Side-chain choices in a minibinder for HMG-CoA reductase

The target is 3-hydroxy-3-methylglutaryl-CoA reductase from an unclassified member of the Chloroflexota.

Target sequence: MEVPSFLARQFYVAGSLRNTPSGFRLEARNPLGAGTLVGIGRIAVDGHAIAPEAVAALREGDAEPIRASDVSRFRPIKVAVGDRVTLIVDGEPLAAGQHRLEVELFELNLGALRFAISDPVAES

Starting binder sequence: MLEELAGVSGPEEIARLIRLLFMIYKAAKAHPEYWQITDPKDRRDFEASMAAGEKFYKIERAILGQ

Folding the sequences together gives this model.
Amino acid sequence: MEVPSFLARQFYVAGSLRNTPSGFRLEARNPLGAGTLVGIGRIAVDGHAIAPEAVAALREGDAEPIRASDVSRFRPIKVAVGDRVTLIVDGEPLAAGQHRLEVELFELNLGALRFAISDPVAES
Amino acid sequence: MLEELAGVSGPEEIARLIRLLFMIYKAAKAHPEYWQITDPKDRRDFEASMAAGEKFYKIERAILGQ
């Protein structure tokens, strides 16, 4: 389902979009309730889809990220209320200014959730 | 809202939408600090979602006799 924009903004951590030495990253925080992510679907920047092997997820407090392609019912990401998850993307750094991000997550009970948000790249 | 229902592909997706609206209602009541929305359009859409979630809550309680 397409998530309403007000809800997408409550998930996204404003100012968290930033370049890294190997690409870029962004953060989300769970404002709803206990959830179980069983997949990470389409991720796009400015309408350009990112190869799934280039994306990893890191739950706050975990030592190692999990590759987006490895997230499944057998290797889920459990998130409590207030938990943060970082999406780490390998590839070209983002140009300065605004970018539109699209993220698709598969939650065990809610199914497909499609988020869209815009944010500028933070200075780092 | 009617455009969202028109895009839903069956009873399972309608049920998931209802579950999401119910979760927003419960979350906003339990954790109001995460739902301090100041943008006027977002505030209106959030309040409409809250009203929808409350309706489902009241229907559930009426069925259970509470």
């Amino acid at each position: 389902m397409e998530v309403p924009s007000f809800l997408a903004r409550q998930f996204y951590v404003a100012g968290s979009l930033r370049n890294t030495p190997s690409g870029f990253r962004l953060e989300a925080r769970n404002p709803l309730g206990a959830g179980t992510l069983v997949g990470i679907g389409r991720i796009a920047v400015d309408g350009h889809a990112i190869a799934p092997e280039a994306v990893a997820a890191l739950r706050e407090g975990d030592a190692e990220p999990i590759r987006a392609s490895d997230v499944s019912r057998f290797r889920p990401i459990k998130v409590a209320v207030g938990d943060r998850v970082t999406l780490i993307v390998d590839g070209e750094p983002l140009a300065a200014g605004q970018h539109r991000l699209e993220v698709e997550l598969f939650e065990l009970n809610l199914g497909a959730l499609r988020f869209a948000i815009s944010d500028p790249v933070a200075e780092s | 809202m009617l455009e969202e229902l028109a895009g839903v592909s069956g009873p399972e997706e309608i049920a998931r939408l209802i579950r999401l609206l119910f979760m927003i209602y419960k979350a906003a009541k339990a954790h109001p600090e995460y739902w301090q929305i100041t943008d006027p359009k977002d505030r209106r859409d959030f309040e409409a979602s809250m009203a929808a979630g409350e309706k489902f809550y009241k229907i559930e309680r009426a069925i259970l006799g509470q």

All structures and outcomes here are computed predictions, untested by experiment.

The first variant carries S9T, in a binder loop where Ser9 has no steady contact with the target. The mutation is predicted to be harmless. Threonine makes no steady contact either, and although the binder's Glu4 now reaches target Pro4 and Ser5, there is no net gain. Serine stays.

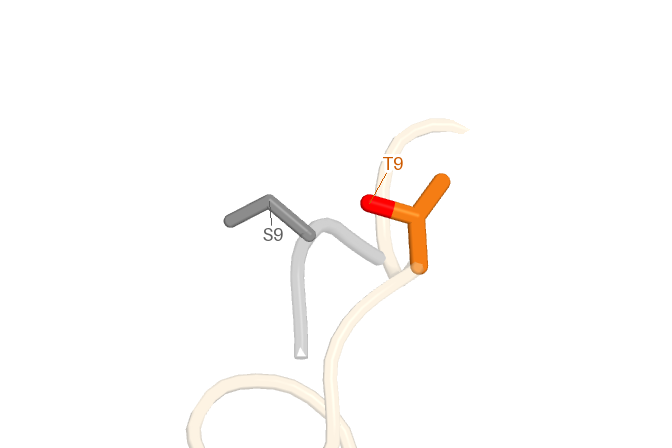
S9T, with the old side chain gray and the new one orange; target residues, blue in other close-ups, are too distant to be drawn. Here and below, any dashes link polar atoms that lie close in one sampled model; the text counts only contacts that most of the models share.

In the binder's second helix, M23L replaces a methionine that rests against target Leu32 and Leu110. The predicted effect is neutral, so methionine is retained. Leucine touches only Leu110, which suggests that the Leu32 contact is dispensable here.

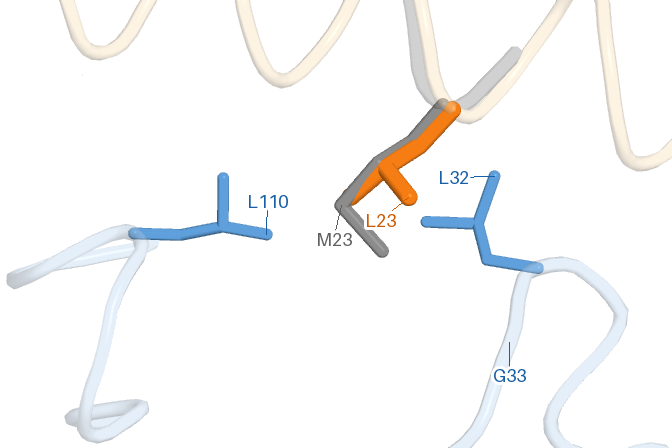
M23L beside target Leu32, Gly33 and Leu110.

I37R alters a binder loop residue that lies against target Gln10. It is predicted to be very harmful and is discarded. The complex can no longer be modelled with confidence, so there are no contacts to interpret. A long, positively charged side chain may simply be a poor fit for this site.

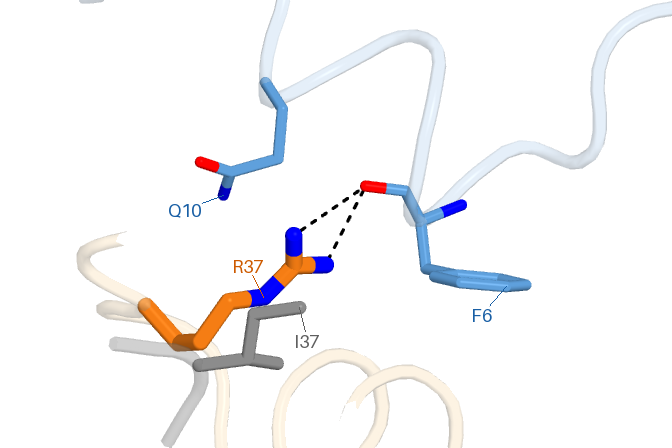
I37R with target Phe6 and Gln10.

Asp45, in the binder's third helix, touches target Phe6, and D45N removes its charge while preserving its shape. This is predicted to be harmless but no improvement, and aspartate remains. Asparagine still meets Phe6, while the binder's Leu5 gains contact with target Pro4. The negative charge appears unnecessary.

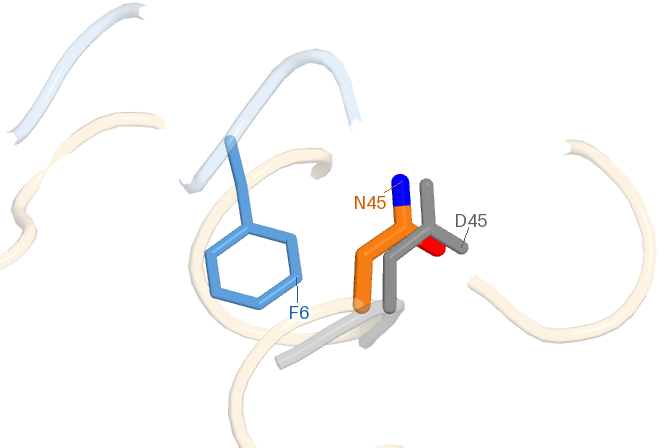
D45N next to target Phe6.

M23R puts a charge in place of the binder methionine that contacts target Leu32 and Leu110. The prediction is essentially unchanged, and the variant is set aside. Arginine keeps the Leu110 contact, perhaps through the nonpolar stem of its side chain, while the binder's Arg19 loses its own contact with that leucine.

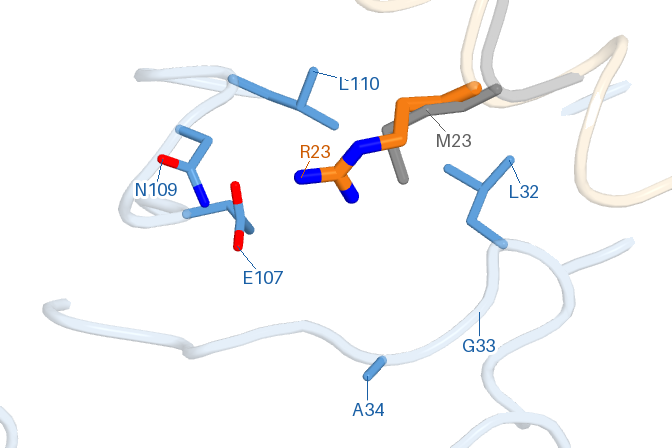
M23R among target residues including Leu32, Asn109 and Leu110.

F46I exchanges a ring for a branched side chain in the third helix, where the binder's Phe46 meets target Phe6. The mutation is predicted to be harmful, so phenylalanine stays. Isoleucine reaches target Phe6 and Gln10, but binder residues Arg16, Leu20 and Ile37 lose contact with target Gly111, Leu110 and Gln10, respectively. The ring probably helps seat the binder as a whole.

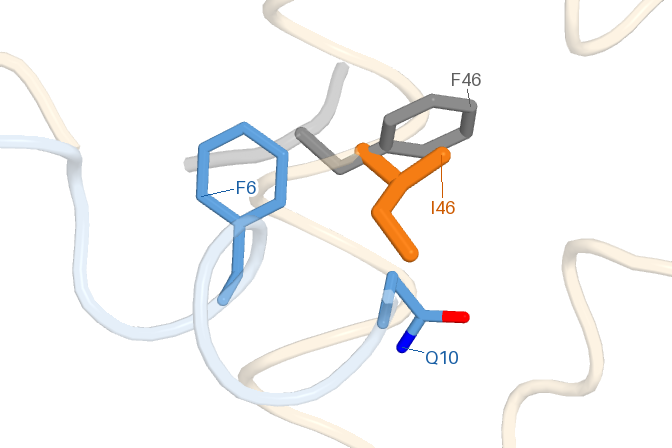
F46I with target Phe6 and Gln10.

The binder's Arg16 lies along target Leu110 and Gly111 from the second helix. Replacing it through R16M is predicted to be harmless, without benefit, and arginine is kept. Methionine touches target Met1 and Leu110, while the binder's Leu20 parts from Leu110, in what looks like an even trade of nonpolar contacts.

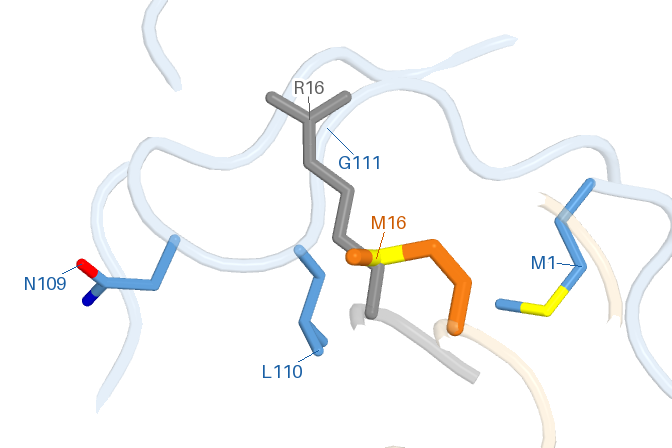
R16M near target Met1, Asn109, Leu110 and Gly111.

E4Y introduces a ring into the binder's first helix, where Glu4 has no lasting target contact. The outcome is predicted to be neutral, and the mutation is not adopted. Tyrosine meets target Pro4 and the binder's Ile24 meets target Phe6, so added contacts alone need not improve a design.

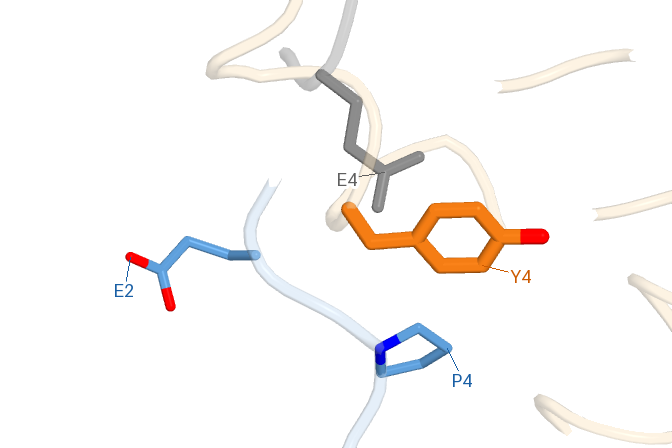
E4Y near target Glu2 and Pro4, with the old binder laid onto the new pose.

Y34E replaces a binder loop tyrosine that rests on target Arg29, Pro31, Val81 and Gly82. It is predicted to be helpful, and this variant becomes the best design so far. Glutamate forms a salt bridge with Arg29, and its backbone hydrogen-bonds to target Gln10. Elsewhere, binder Met23 and Ile24 leave target Leu32 and gain Gly33 and Phe6, respectively; binder Ile37 also gains Phe6, and binder His31 loses target Val81. Either the polar bonds or the repacking could account for the benefit.

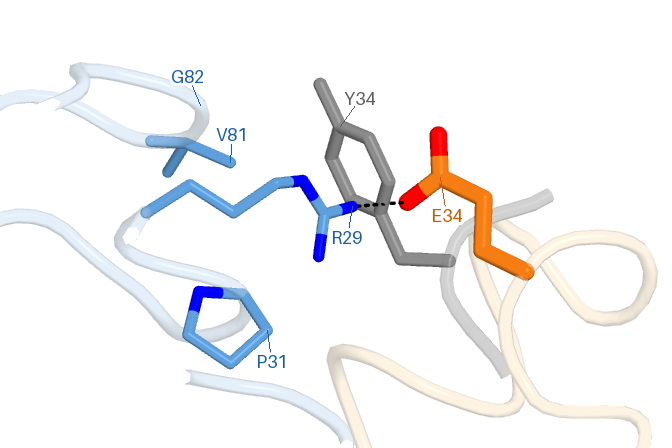
Y34E with target Arg29, Pro31, Val81 and Gly82.

E34W puts a large ring in place of the new glutamate, with its bonds to target Arg29 and Gln10. The exchange is predicted to be harmless, and the binder keeps Glu34. Tryptophan lies against target Arg29, Pro31 and Val81 and preserves the backbone hydrogen bond to Gln10. The earlier gain therefore seems to require neither a salt bridge nor a smaller side chain.

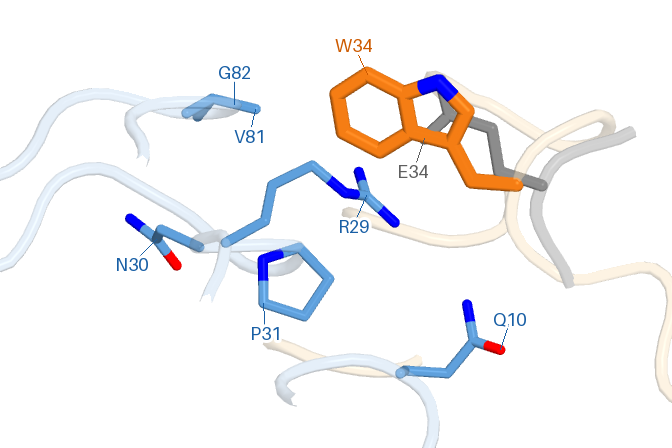
E34W among target residues including Gln10, Arg29, Pro31 and Val81.

E3A trims a glutamate in the binder's first helix that makes no steady contact with the target. No real change is predicted, and glutamate stays. Alanine is equally uninvolved, as expected for a position outside the interface.

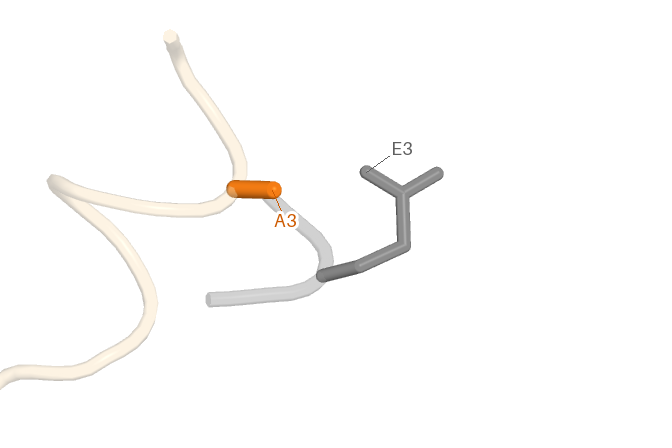
E3A, with the old binder laid onto the new pose and no target residue near enough to draw.

E34K reverses the charge of the binder residue that pairs with target Arg29 and bonds to Gln10. It is predicted to be harmless, though not an advance, so Glu34 carries on. Lysine retains only the backbone hydrogen bond. Glutamate, tryptophan and lysine all share this bond and tyrosine lacks it, which makes it the likeliest source of their advantage.

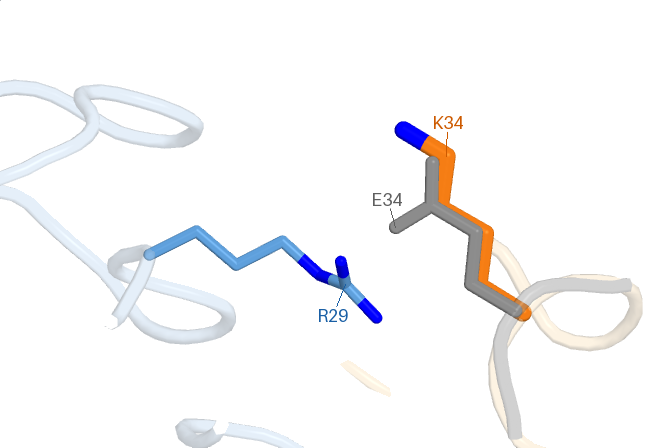
E34K beside target Arg29.

A6Y enlarges an alanine in the binder's first helix that has no consistent target contact. This mutation is predicted to be helpful and joins Y34E in the best design so far. Tyrosine settles against target Pro4, and its backbone hydrogen-bonds to the backbone of target Glu2. Binder Leu5 and Val8 also reach target Pro4 and Met1, respectively, while the Glu34 salt bridge disappears. Aromatic rings pack well against proline, and this pairing plausibly anchors the helix to the start of the target chain.

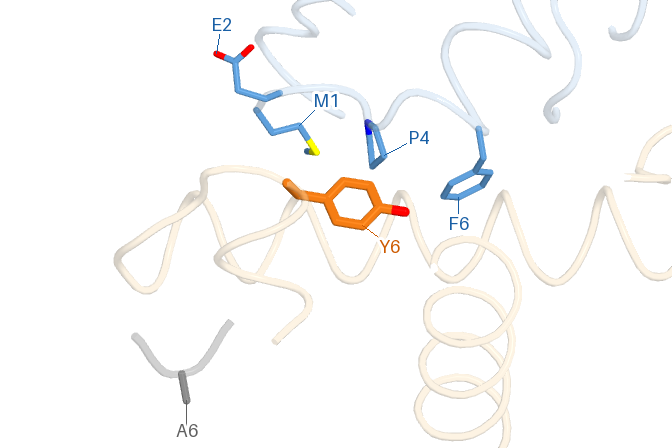
A6Y with target Met1, Glu2, Pro4 and Phe6, the old binder laid onto the new pose.

M23Q places a polar amide at binder position 23, where methionine now touches target Leu32, Gly33 and Leu110. The predicted result is neutral, leaving methionine in place. Glutamine keeps the Leu32 contact and hydrogen-bonds to the backbone of Gly33, which may offset the lost packing.

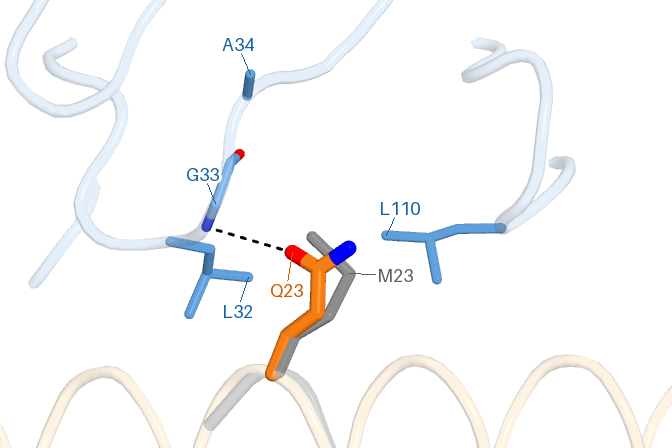
M23Q beside target Leu32, Gly33, Ala34 and Leu110.

Y6R substitutes arginine for the binder tyrosine that engages target Glu2 and Pro4. The change is predicted to be harmful and is dropped. Arginine finds no steady partner, and binder Val8 loses target Met1, although binder Arg19 gains packing against target Asn109 and Leu110. Position 6 seems to need more than length, with the ring probably supplying the fit.

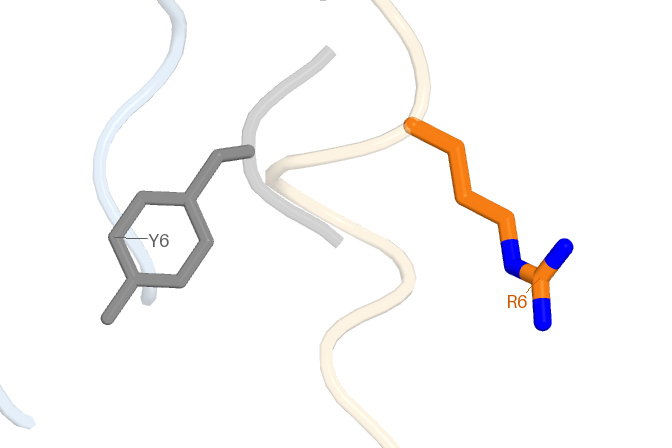
Y6R, with the old binder laid onto the new pose and no target residue within drawing range.

D45F brings an aromatic ring to the spot where the binder's Asp45 touches target Phe6. Its predicted effect is harmful, so aspartate is retained. The new ring contacts Phe6, but binder Trp35 no longer does, and the return of the salt bridge between binder Glu34 and target Arg29 does not compensate. Since asparagine is tolerated here, crowding is a likelier cause than loss of charge.

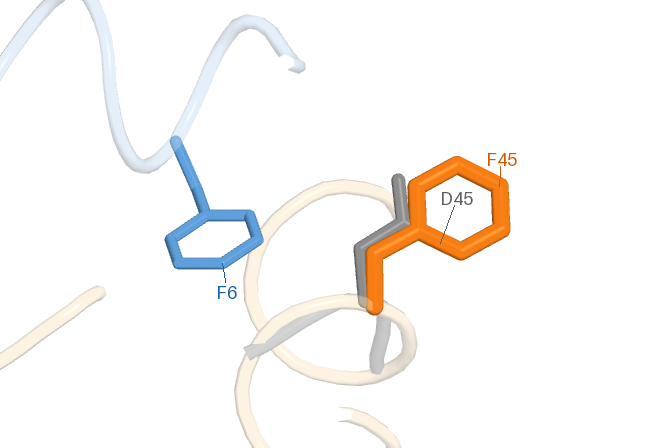
D45F next to target Phe6.

I37M replaces the binder's loop isoleucine, now resting on target Phe6, with an unbranched nonpolar residue. It is predicted to be harmless, with no gain, and isoleucine stays. Methionine holds the Phe6 contact, and binder Arg19 packs against target Asn109 and Leu110. Together with I37R, this suggests that nonpolar character matters more here than exact shape.

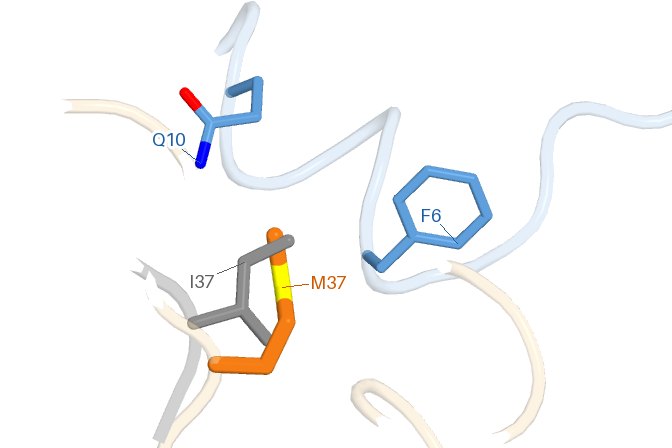
I37M with target Phe6 and Gln10.

D39E lengthens a binder loop aspartate that only grazes target Arg9. The mutation is predicted to be neutral and is not kept. Glutamate remains just as marginal a partner, so the extra reach seems unused. Binder Glu34 regains its salt bridge to target Arg29, without evident benefit.

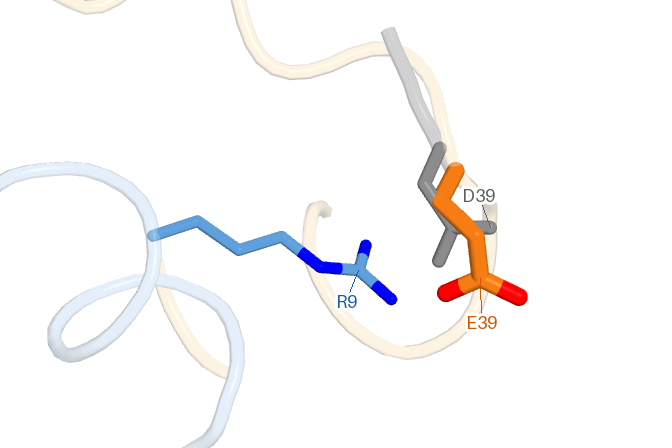
D39E near target Arg9.

The best design overall is A6Y/Y34E. Its interface is modelled with confidence and is predicted to be far better than that of the starting binder.

Final binder sequence: MLEELYGVSGPEEIARLIRLLFMIYKAAKAHPEEWQITDPKDRRDFEASMAAGEKFYKIERAILGQ

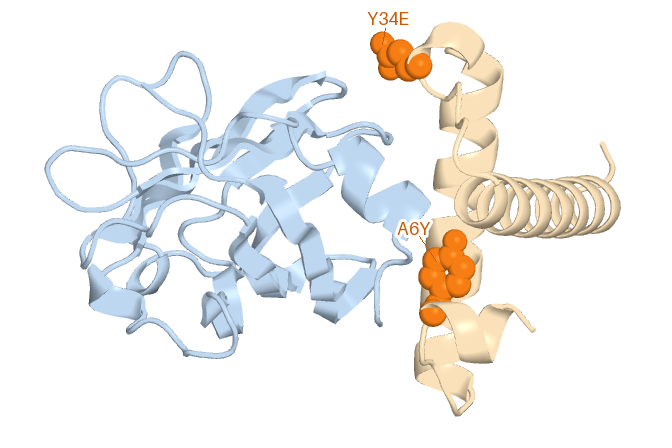
The final complex, with the target pale blue, the binder pale orange and the side chains changed by A6Y/Y34E as orange spheres.

The predictions favor a binder that surrounds target Phe6 and covers the nonpolar surface formed by target Met1, Leu7, Leu32 and Leu110. Binder Trp35, Ile37, Asp42, Asp45, Phe46 and Ser49 enclose Phe6, with Asp42 also bonding to target Ser5 and Arg9. Binder Arg16, Leu20, Met23, Ile24 and Ala27 cover the nonpolar surface. Several of these, including Trp35 and Asp42, are never varied, so their importance is inferred from contacts alone.

Among the binder positions that are varied, the predictions favor tyrosine at 6, phenylalanine at 46, a nonpolar residue at 37 and a small polar one at 45. Position 34 accepts glutamate, tryptophan or lysine, each allowing the backbone hydrogen bond to target Gln10, and position 23 tolerates nonpolar, polar and positively charged side chains. The choices to avoid are arginine at 6 and especially at 37, isoleucine at 46, phenylalanine at 45 and tyrosine at 34.